The target is an immunoglobulin V-set domain-containing protein from Catarrhini.

Target sequence: MGPLSASLLIFWNSPTTAQVTIEAQPTKVSEGKDVLLLVHNLPKNIAGYIWYKGQIMDLQHYITAYTTDTEMILFGPAYSGRETVYSNASLLIQSVTKNDTGSYTIQIIKRGHRTEGVTGHYTLY

Starting minibinder sequence: QLFKFGGFEITKEENEEIAKEMKDNAKELKKLFLEYVYSDENKEEILKKLRKQVKKMSKPTRRLFERVLDGLKNGSDDAEFFVVFLSVIQ

The two are predicted to dock like this:
Amino acid sequence: MGPLSASLLIFWNSPTTAQVTIEAQPTKVSEGKDVLLLVHNLPKNIAGYIWYKGQIMDLQHYITAYTTDTEMILFGPAYSGRETVYSNASLLIQSVTKNDTGSYTIQIIKRGHRTEGVTGHYTLY
Amino acid sequence: QLFKFGGFEITKEENEEIAKEMKDNAKELKKLFLEYVYSDENKEEILKKLRKQVKKMSKPTRRLFERVLDGLKNGSDDAEFFVVFLSVIQ
Repeated sequence: MGPLSASLLIFWNSPTTAQVTIEAQPTKVSEGKDVLLLVHNLPKNIAGYIWYKGQIMDLQHYITAYTTDTEMILFGPAYSGRETVYSNASLLIQSVTKNDTGSYTIQIIKRGHRTEGVTGHYTLY
Repeated sequence: QLFKFGGFEITKEENEEIAKEMKDNAKELKKLFLEYVYSDENKEEILKKLRKQVKKMSKPTRRLFERVLDGLKNGSDDAEFFVVFLSVIQ
């Protein structure tokens, strides 16, 4: 995608944060059907992932999280019971409703004594 | 409604209790996980402090963190995840 994605670039004006890309399968999802948000270009040495509903990475938007070594799945206040996170970072949303539309954010936590994060954003219509 | 956590099912109420206890204890847990990350020789002492904090929590939260701590003792590298995660929920 060329420079026409300027709105996405405006949200990432941080020199320490890299981005991943997110692809929905299917690209268009009907209400009541499932959608899988696939994450591409994952970095190496990942400690875990946190998924959020919306663009704000805070407690009230936190859906679910995954720890890579112990393979634990954690659930947050935004978890609806219909989301599943996988070891490859992808997020399955089952039985999509209108309430599931809008932005999703993944935060990827890397190992190495750094707080540097990697993020990705996707908007489900 | 049942949620899944680390291979066992929990109720919605248990999940809410875990979230509340993590938020209420986030400062002290984050401090100890951060100390664990930077310690070369005192990791067992820090694990003892973490287990002591976790022992005061309700059963579902205790089960979550005891699994995390057992993993750390057995060589898992998840402490940095929890430093960041506890900053988010704090």

All complexes described here are computed models, and the binding outcomes drawn from them are predictions rather than measurements.

The first mutant, F3→Y, is favored by the calculation over the starting binder. On the binder's first strand, the ring stays against target Y79 but leaves G81, and binder Q1 loses a hydrogen bond to the backbone of target S80. These contacts do not explain the gain. The mutant becomes the template, the design on which further substitutions are made and against which they are judged.

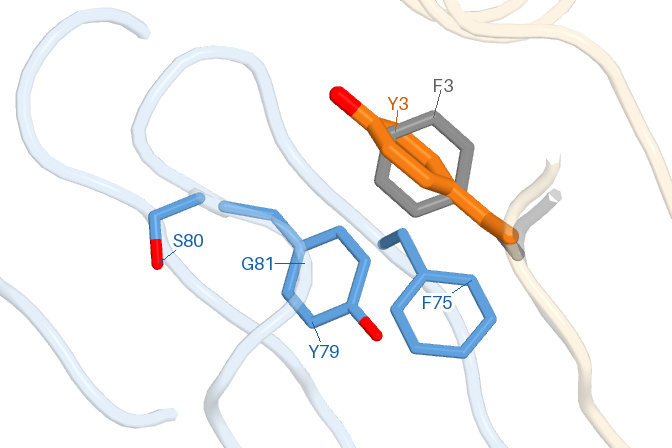
F3→Y near target F75, Y79, S80 and G81, with the old side chain in gray, the new one in orange and target residues in blue. Throughout, dashed lines are the polar contacts of just the one model drawn; the discussion ignores those that don't recur across predictions.

A19→L/I89→L is also favored, and both substitutions enter the template. In helix 1, alanine only grazes the target, whereas leucine reaches its Y62. In helix 4, residue 89 moves from target L59 to the same tyrosine. Better nonpolar coverage of this patch may account for the gain, though neither leucine can be credited alone.

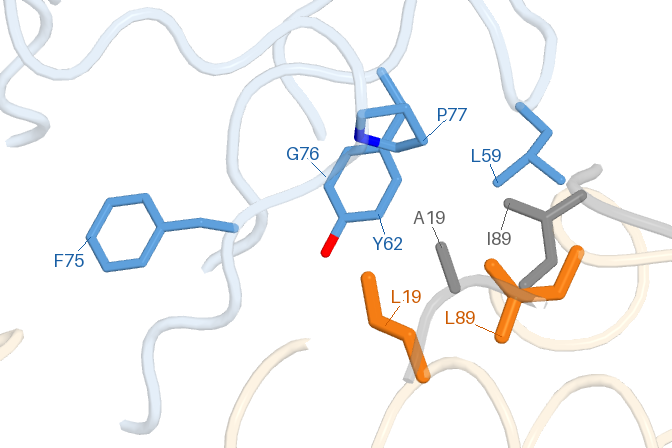
A19→L/I89→L beside target L59, Y62, F75, G76 and P77.

The calculation strongly disfavors N15→E/F85→W. In the template, N15 in helix 1 hydrogen-bonds to the backbone of target F75, and F85 in helix 4 sits among target I50, Y62, A65 and L74. The mutant cannot be placed reliably, so a misplaced charge and an oversized ring are only possible explanations.

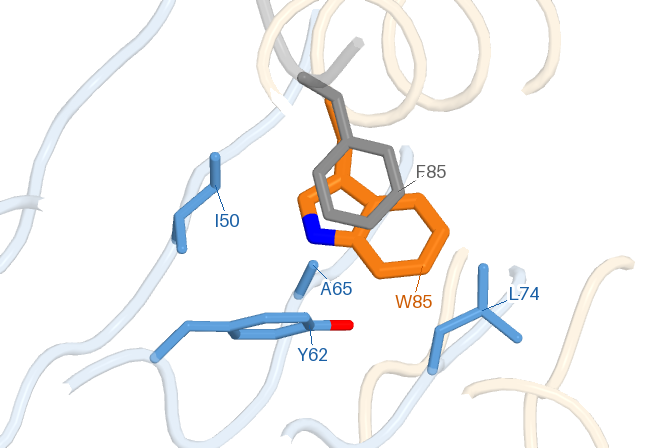
F85→W, laid onto the template's pose, with target I50, Y62, A65 and L74.

F5→R/N15→Y is strongly disfavored as well. Arginine gives up the first strand's contact with target I73, and nearby binder Y3 leaves target F75 and Y79. The new tyrosine keeps the bond to the target's F75 backbone and adds one to Y62. Extra hydrogen bonding apparently cannot offset a loosened strand or the added bulk.

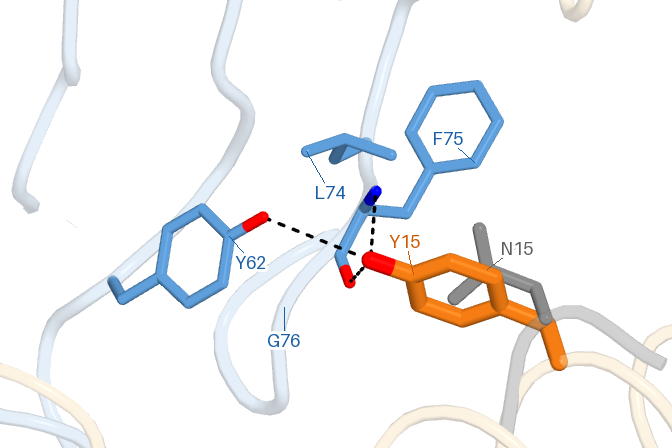
N15→Y with target Y62, L74, F75 and G76.

With D78→L, the design is disfavored. This helix 4 aspartate lies close to the like charge of target D69, but it also hydrogen-bonds to target T70. Leucine removes the repulsion and rests against target T67 and T70, yet cannot make that bond. The polar interaction seems to be worth more than the relief.

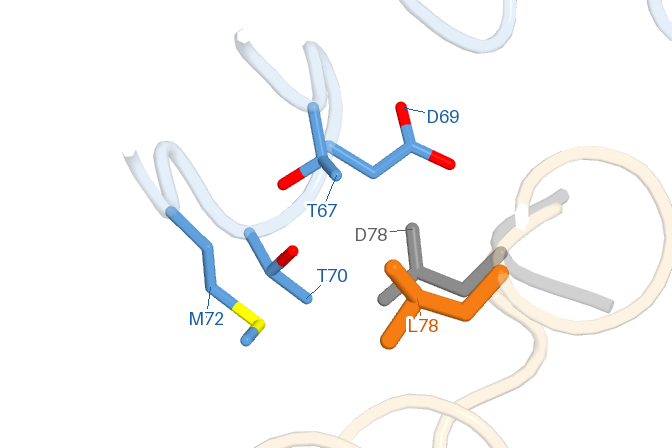
D78→L among target T67, D69, T70 and M72.

The calculation weighs heavily against E80→D/F81→D. In helix 4, F81 lies on target A47, G48, T67 and I109, a largely nonpolar surface. The mutant shifts its pose, with D81 hydrogen-bonding to target T70 and D80 forming a salt bridge with target R111. These polar links probably cannot replace a buried ring.

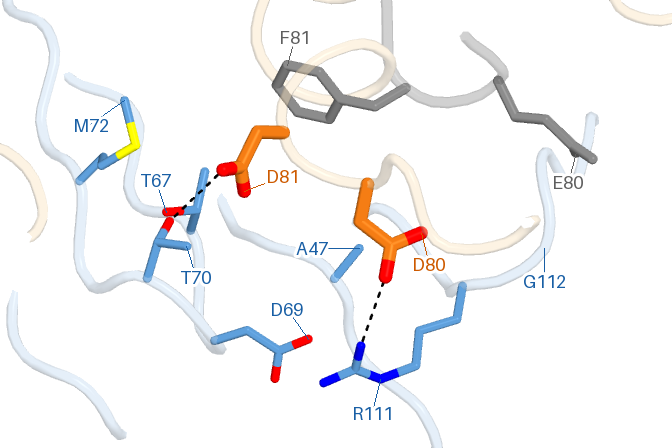
E80→D/F81→D, with the old binder laid onto the new pose, near target A47, T67, T70, M72 and R111.

F5→A/D77→E is neither favored nor disfavored, so the template stands. Alanine retains little contact with target I73. At the start of helix 4, glutamate keeps the main-chain bond to target D69 and trades the salt bridge with target R111 for another main-chain bond. Unless the effects cancel, neither the F5 ring nor the salt bridge appears essential.

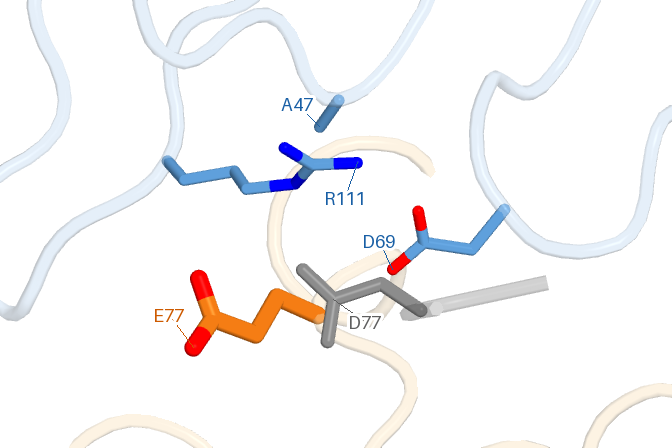
D77→E beside target A47, D69 and R111.

The mutant L34→S/V88→Y is disfavored. In helix 4, valine touches target Y52 and D58, whereas tyrosine reaches M57 and hydrogen-bonds to Q107. Binder L34 hardly meets the target, so serine may act through the packing of helix 1 within the binder. Either substitution could be responsible.

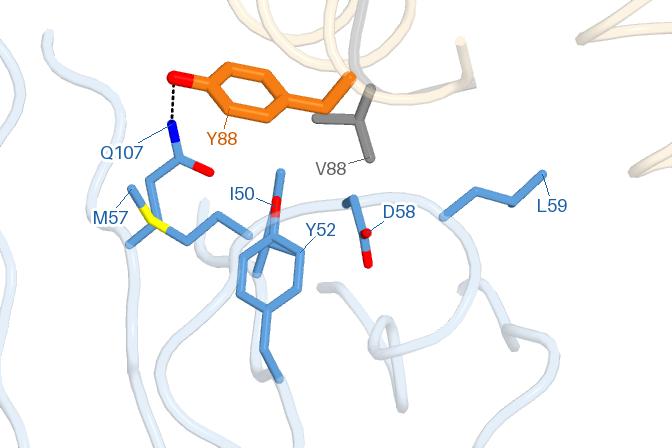
V88→Y with target Y52, M57, D58, L59 and Q107.

The calculation is indifferent to L64→A/E80→D, which is not carried forward. Alanine withdraws a helix 3 contact with target M72 and L74, while the shorter acid leaves target R111 but still bonds to the G112 backbone. The lost contacts may be dispensable, or offset by new ones from binder Q1.

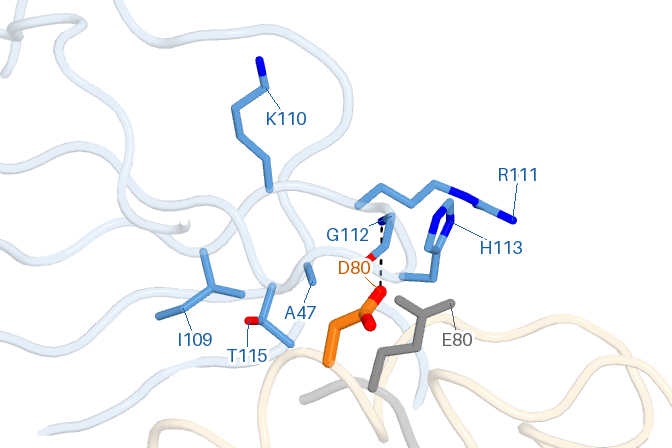
E80→D near target R111, G112 and H113.

F81→L/L89→M is disfavored by a wide margin. L81 touches the same target residues as phenylalanine, and M89 keeps target Y62 while adding L59. Elsewhere, binder L19 leaves target Y62, and binder Y38 leaves target H113. Contacts at the substituted sites do not explain the drop, though leucine may fill the space less well than a flat ring.

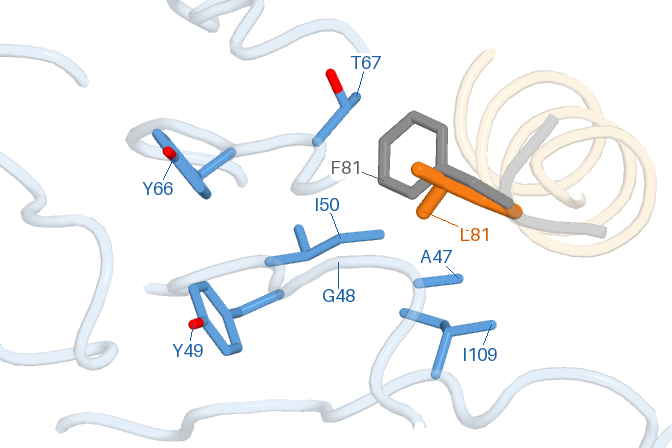
F81→L against target A47, G48, T67 and I109.

F82→Q/F85→W is strongly disfavored and yields no dependable model of the complex. Glutamine puts a polar amide where helix 4 meets the nonpolar M72 of the target. Both mutants containing W85 lack a reliable pose, which suggests that tryptophan is too large, although it is not tested alone.

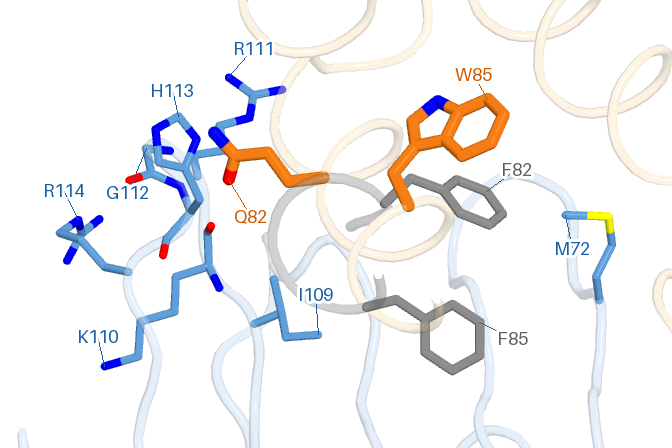
F82→Q/F85→W, laid onto the template's pose, with target M72 and I109 through R114.

On its own, F81→G is strongly disfavored. Glycine only brushes target A47 and I109, vacating the surface that the ring covers. New hydrogen bonds from binder D77 and D78 do not compensate. This mutant isolates the importance of F81, although glycine may also destabilize the helix.

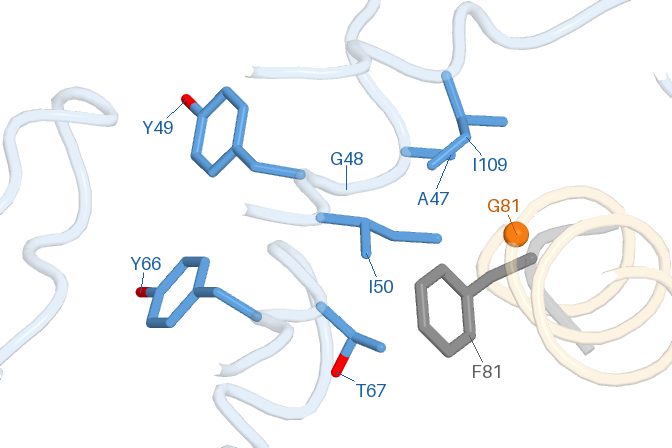
F81→G with target A47, G48, T67 and I109.

The calculation favors D77→S/F85→Y, and this mutant becomes the template. Serine gives up the salt bridge with target R111 but replaces a like-charge encounter with target D69 by a hydrogen bond. Tyrosine keeps the ring's contacts with target I50, Y62, A65 and L74 and adds a hydrogen bond to Y62. Both plausibly improve the polar fit, but their contributions cannot be separated.

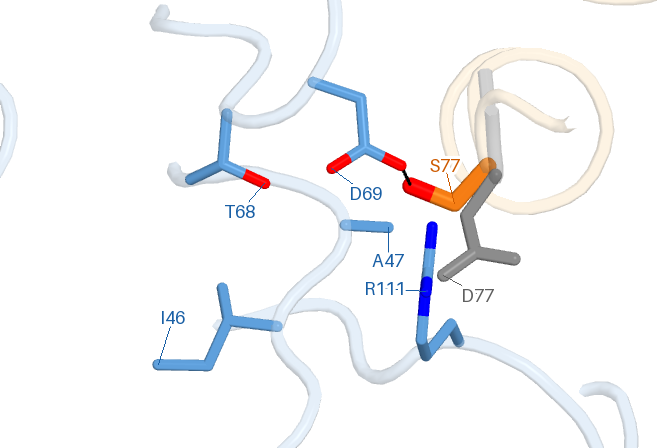
D77→S beside target A47, D69 and R111.

N15→M is sharply disfavored relative to this new template. Methionine lacks the amide with which asparagine can bond to the backbone of target F75, and the mutant has no trustworthy placement. Together with the glutamate and tyrosine mutants, this suggests that the site needs a small, neutral, polar side chain.

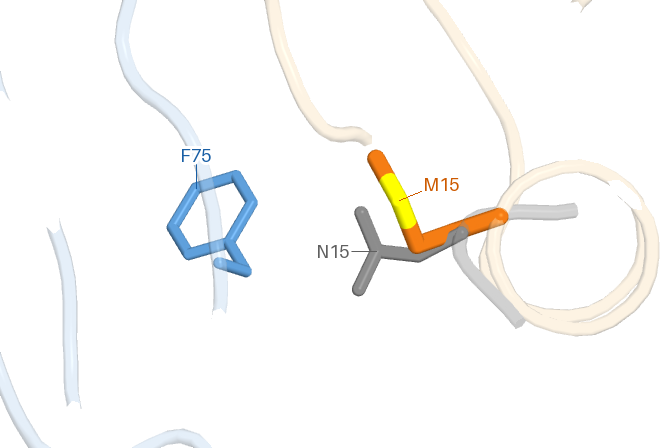
N15→M next to target F75.

For E80→F/V88→F, the calculation is strongly unfavorable. Residue 80 loses its contact with target R111 and its bond to the G112 backbone, while residue 88 leaves target Y52 and D58. The new rings reach target F11 and W12, respectively, which seems a poor exchange. Both mutants with an aromatic residue at 88 fare badly, though each carries another substitution.

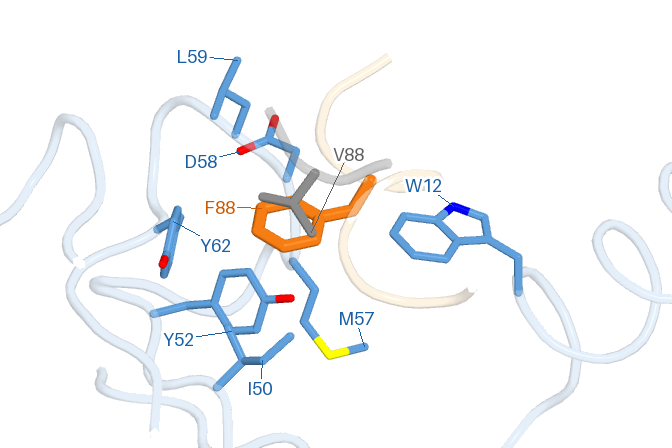
V88→F with target W12, Y52, D58 and L59.

R67→I/F81→I is heavily disfavored, and its pose is too uncertain to interpret. In the template, R67 in helix 3 bonds to the backbone of target T70 and lies against M72. An isoleucine side chain cannot supply that bond, nor can it mimic the flat ring at 81, so either loss could matter.

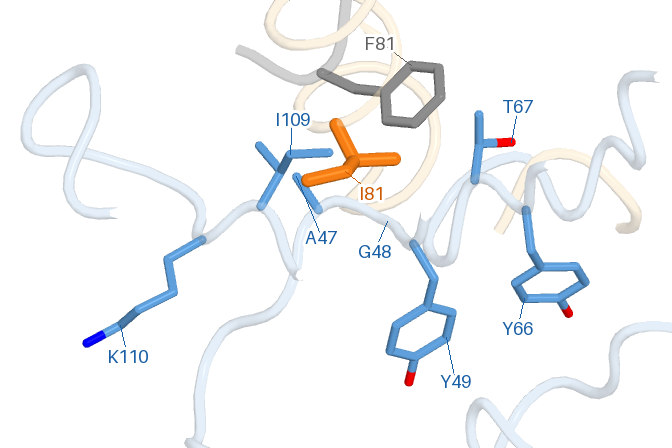
F81→I, laid onto the template's pose, near target A47, G48, T67 and I109.

The calculation strongly disfavors V68→M/Y85→S. In helix 3, methionine touches target M72 as valine does. Serine still hydrogen-bonds to target Y62 but loses the ring's packing against I50, Y62, A65 and L74. The bond alone therefore seems insufficient, although a cost from methionine cannot be excluded.

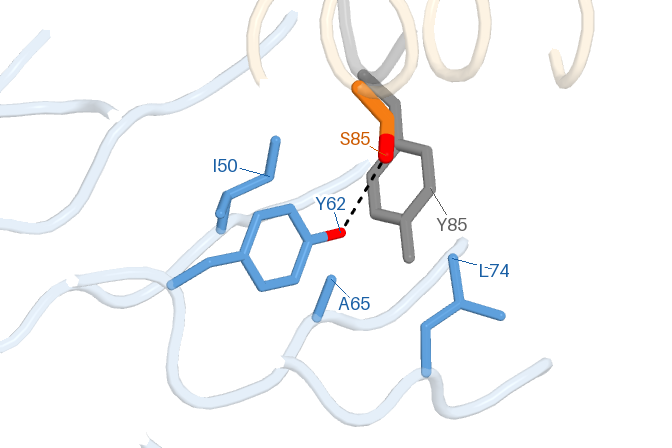
Y85→S among target I50, Y62, A65 and L74.

The best design overall carries F3→Y/A19→L/D77→S/F85→Y/I89→L. It is strongly favored over the starting binder, and its interface is predicted with confidence.

Final sequence: QLYKFGGFEITKEENEEILKEMKDNAKELKKLFLEYVYSDENKEEILKKLRKQVKKMSKPTRRLFERVLDGLKNGSSDAEFFVVYLSVLQ

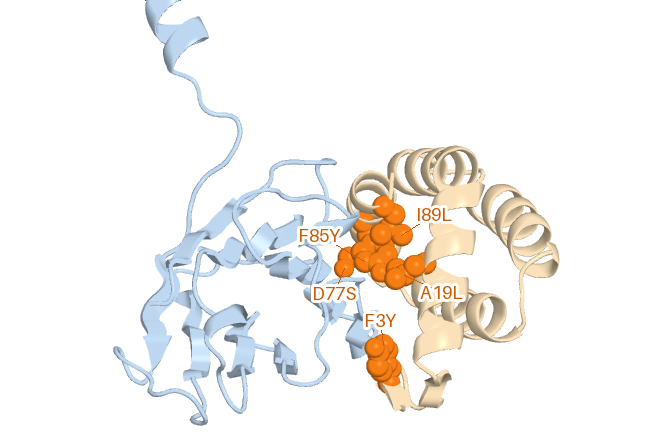
The whole final complex, with the target in pale blue, the binder in pale orange and side chains that differ from the start as orange spheres.

Against this target, the predictions favor an interface built around binder helix 4. Its core is phenylalanine at 81, over target A47, G48, T67 and I109, and a single aromatic ring at 85, where tyrosine can both pack and bond to target Y62. Around them, the favored design has nonpolar F82, a compact V88, leucines at 19 and 89, and tyrosine at 3.

At the edges, the predictions favor specific polar partners: binder N15 for the backbone of target F75, binder D78 for target T70 and, less certainly, a neutral serine at 77 beside target D69. Binder positions 5 and 64 appear to tolerate alanine. The clearest things to avoid are removing the ring at 81 and replacing N15 or D78 with a nonpolar side chain. Paired substitutions also argue against tryptophan or serine at 85 and aromatic bulk at 88.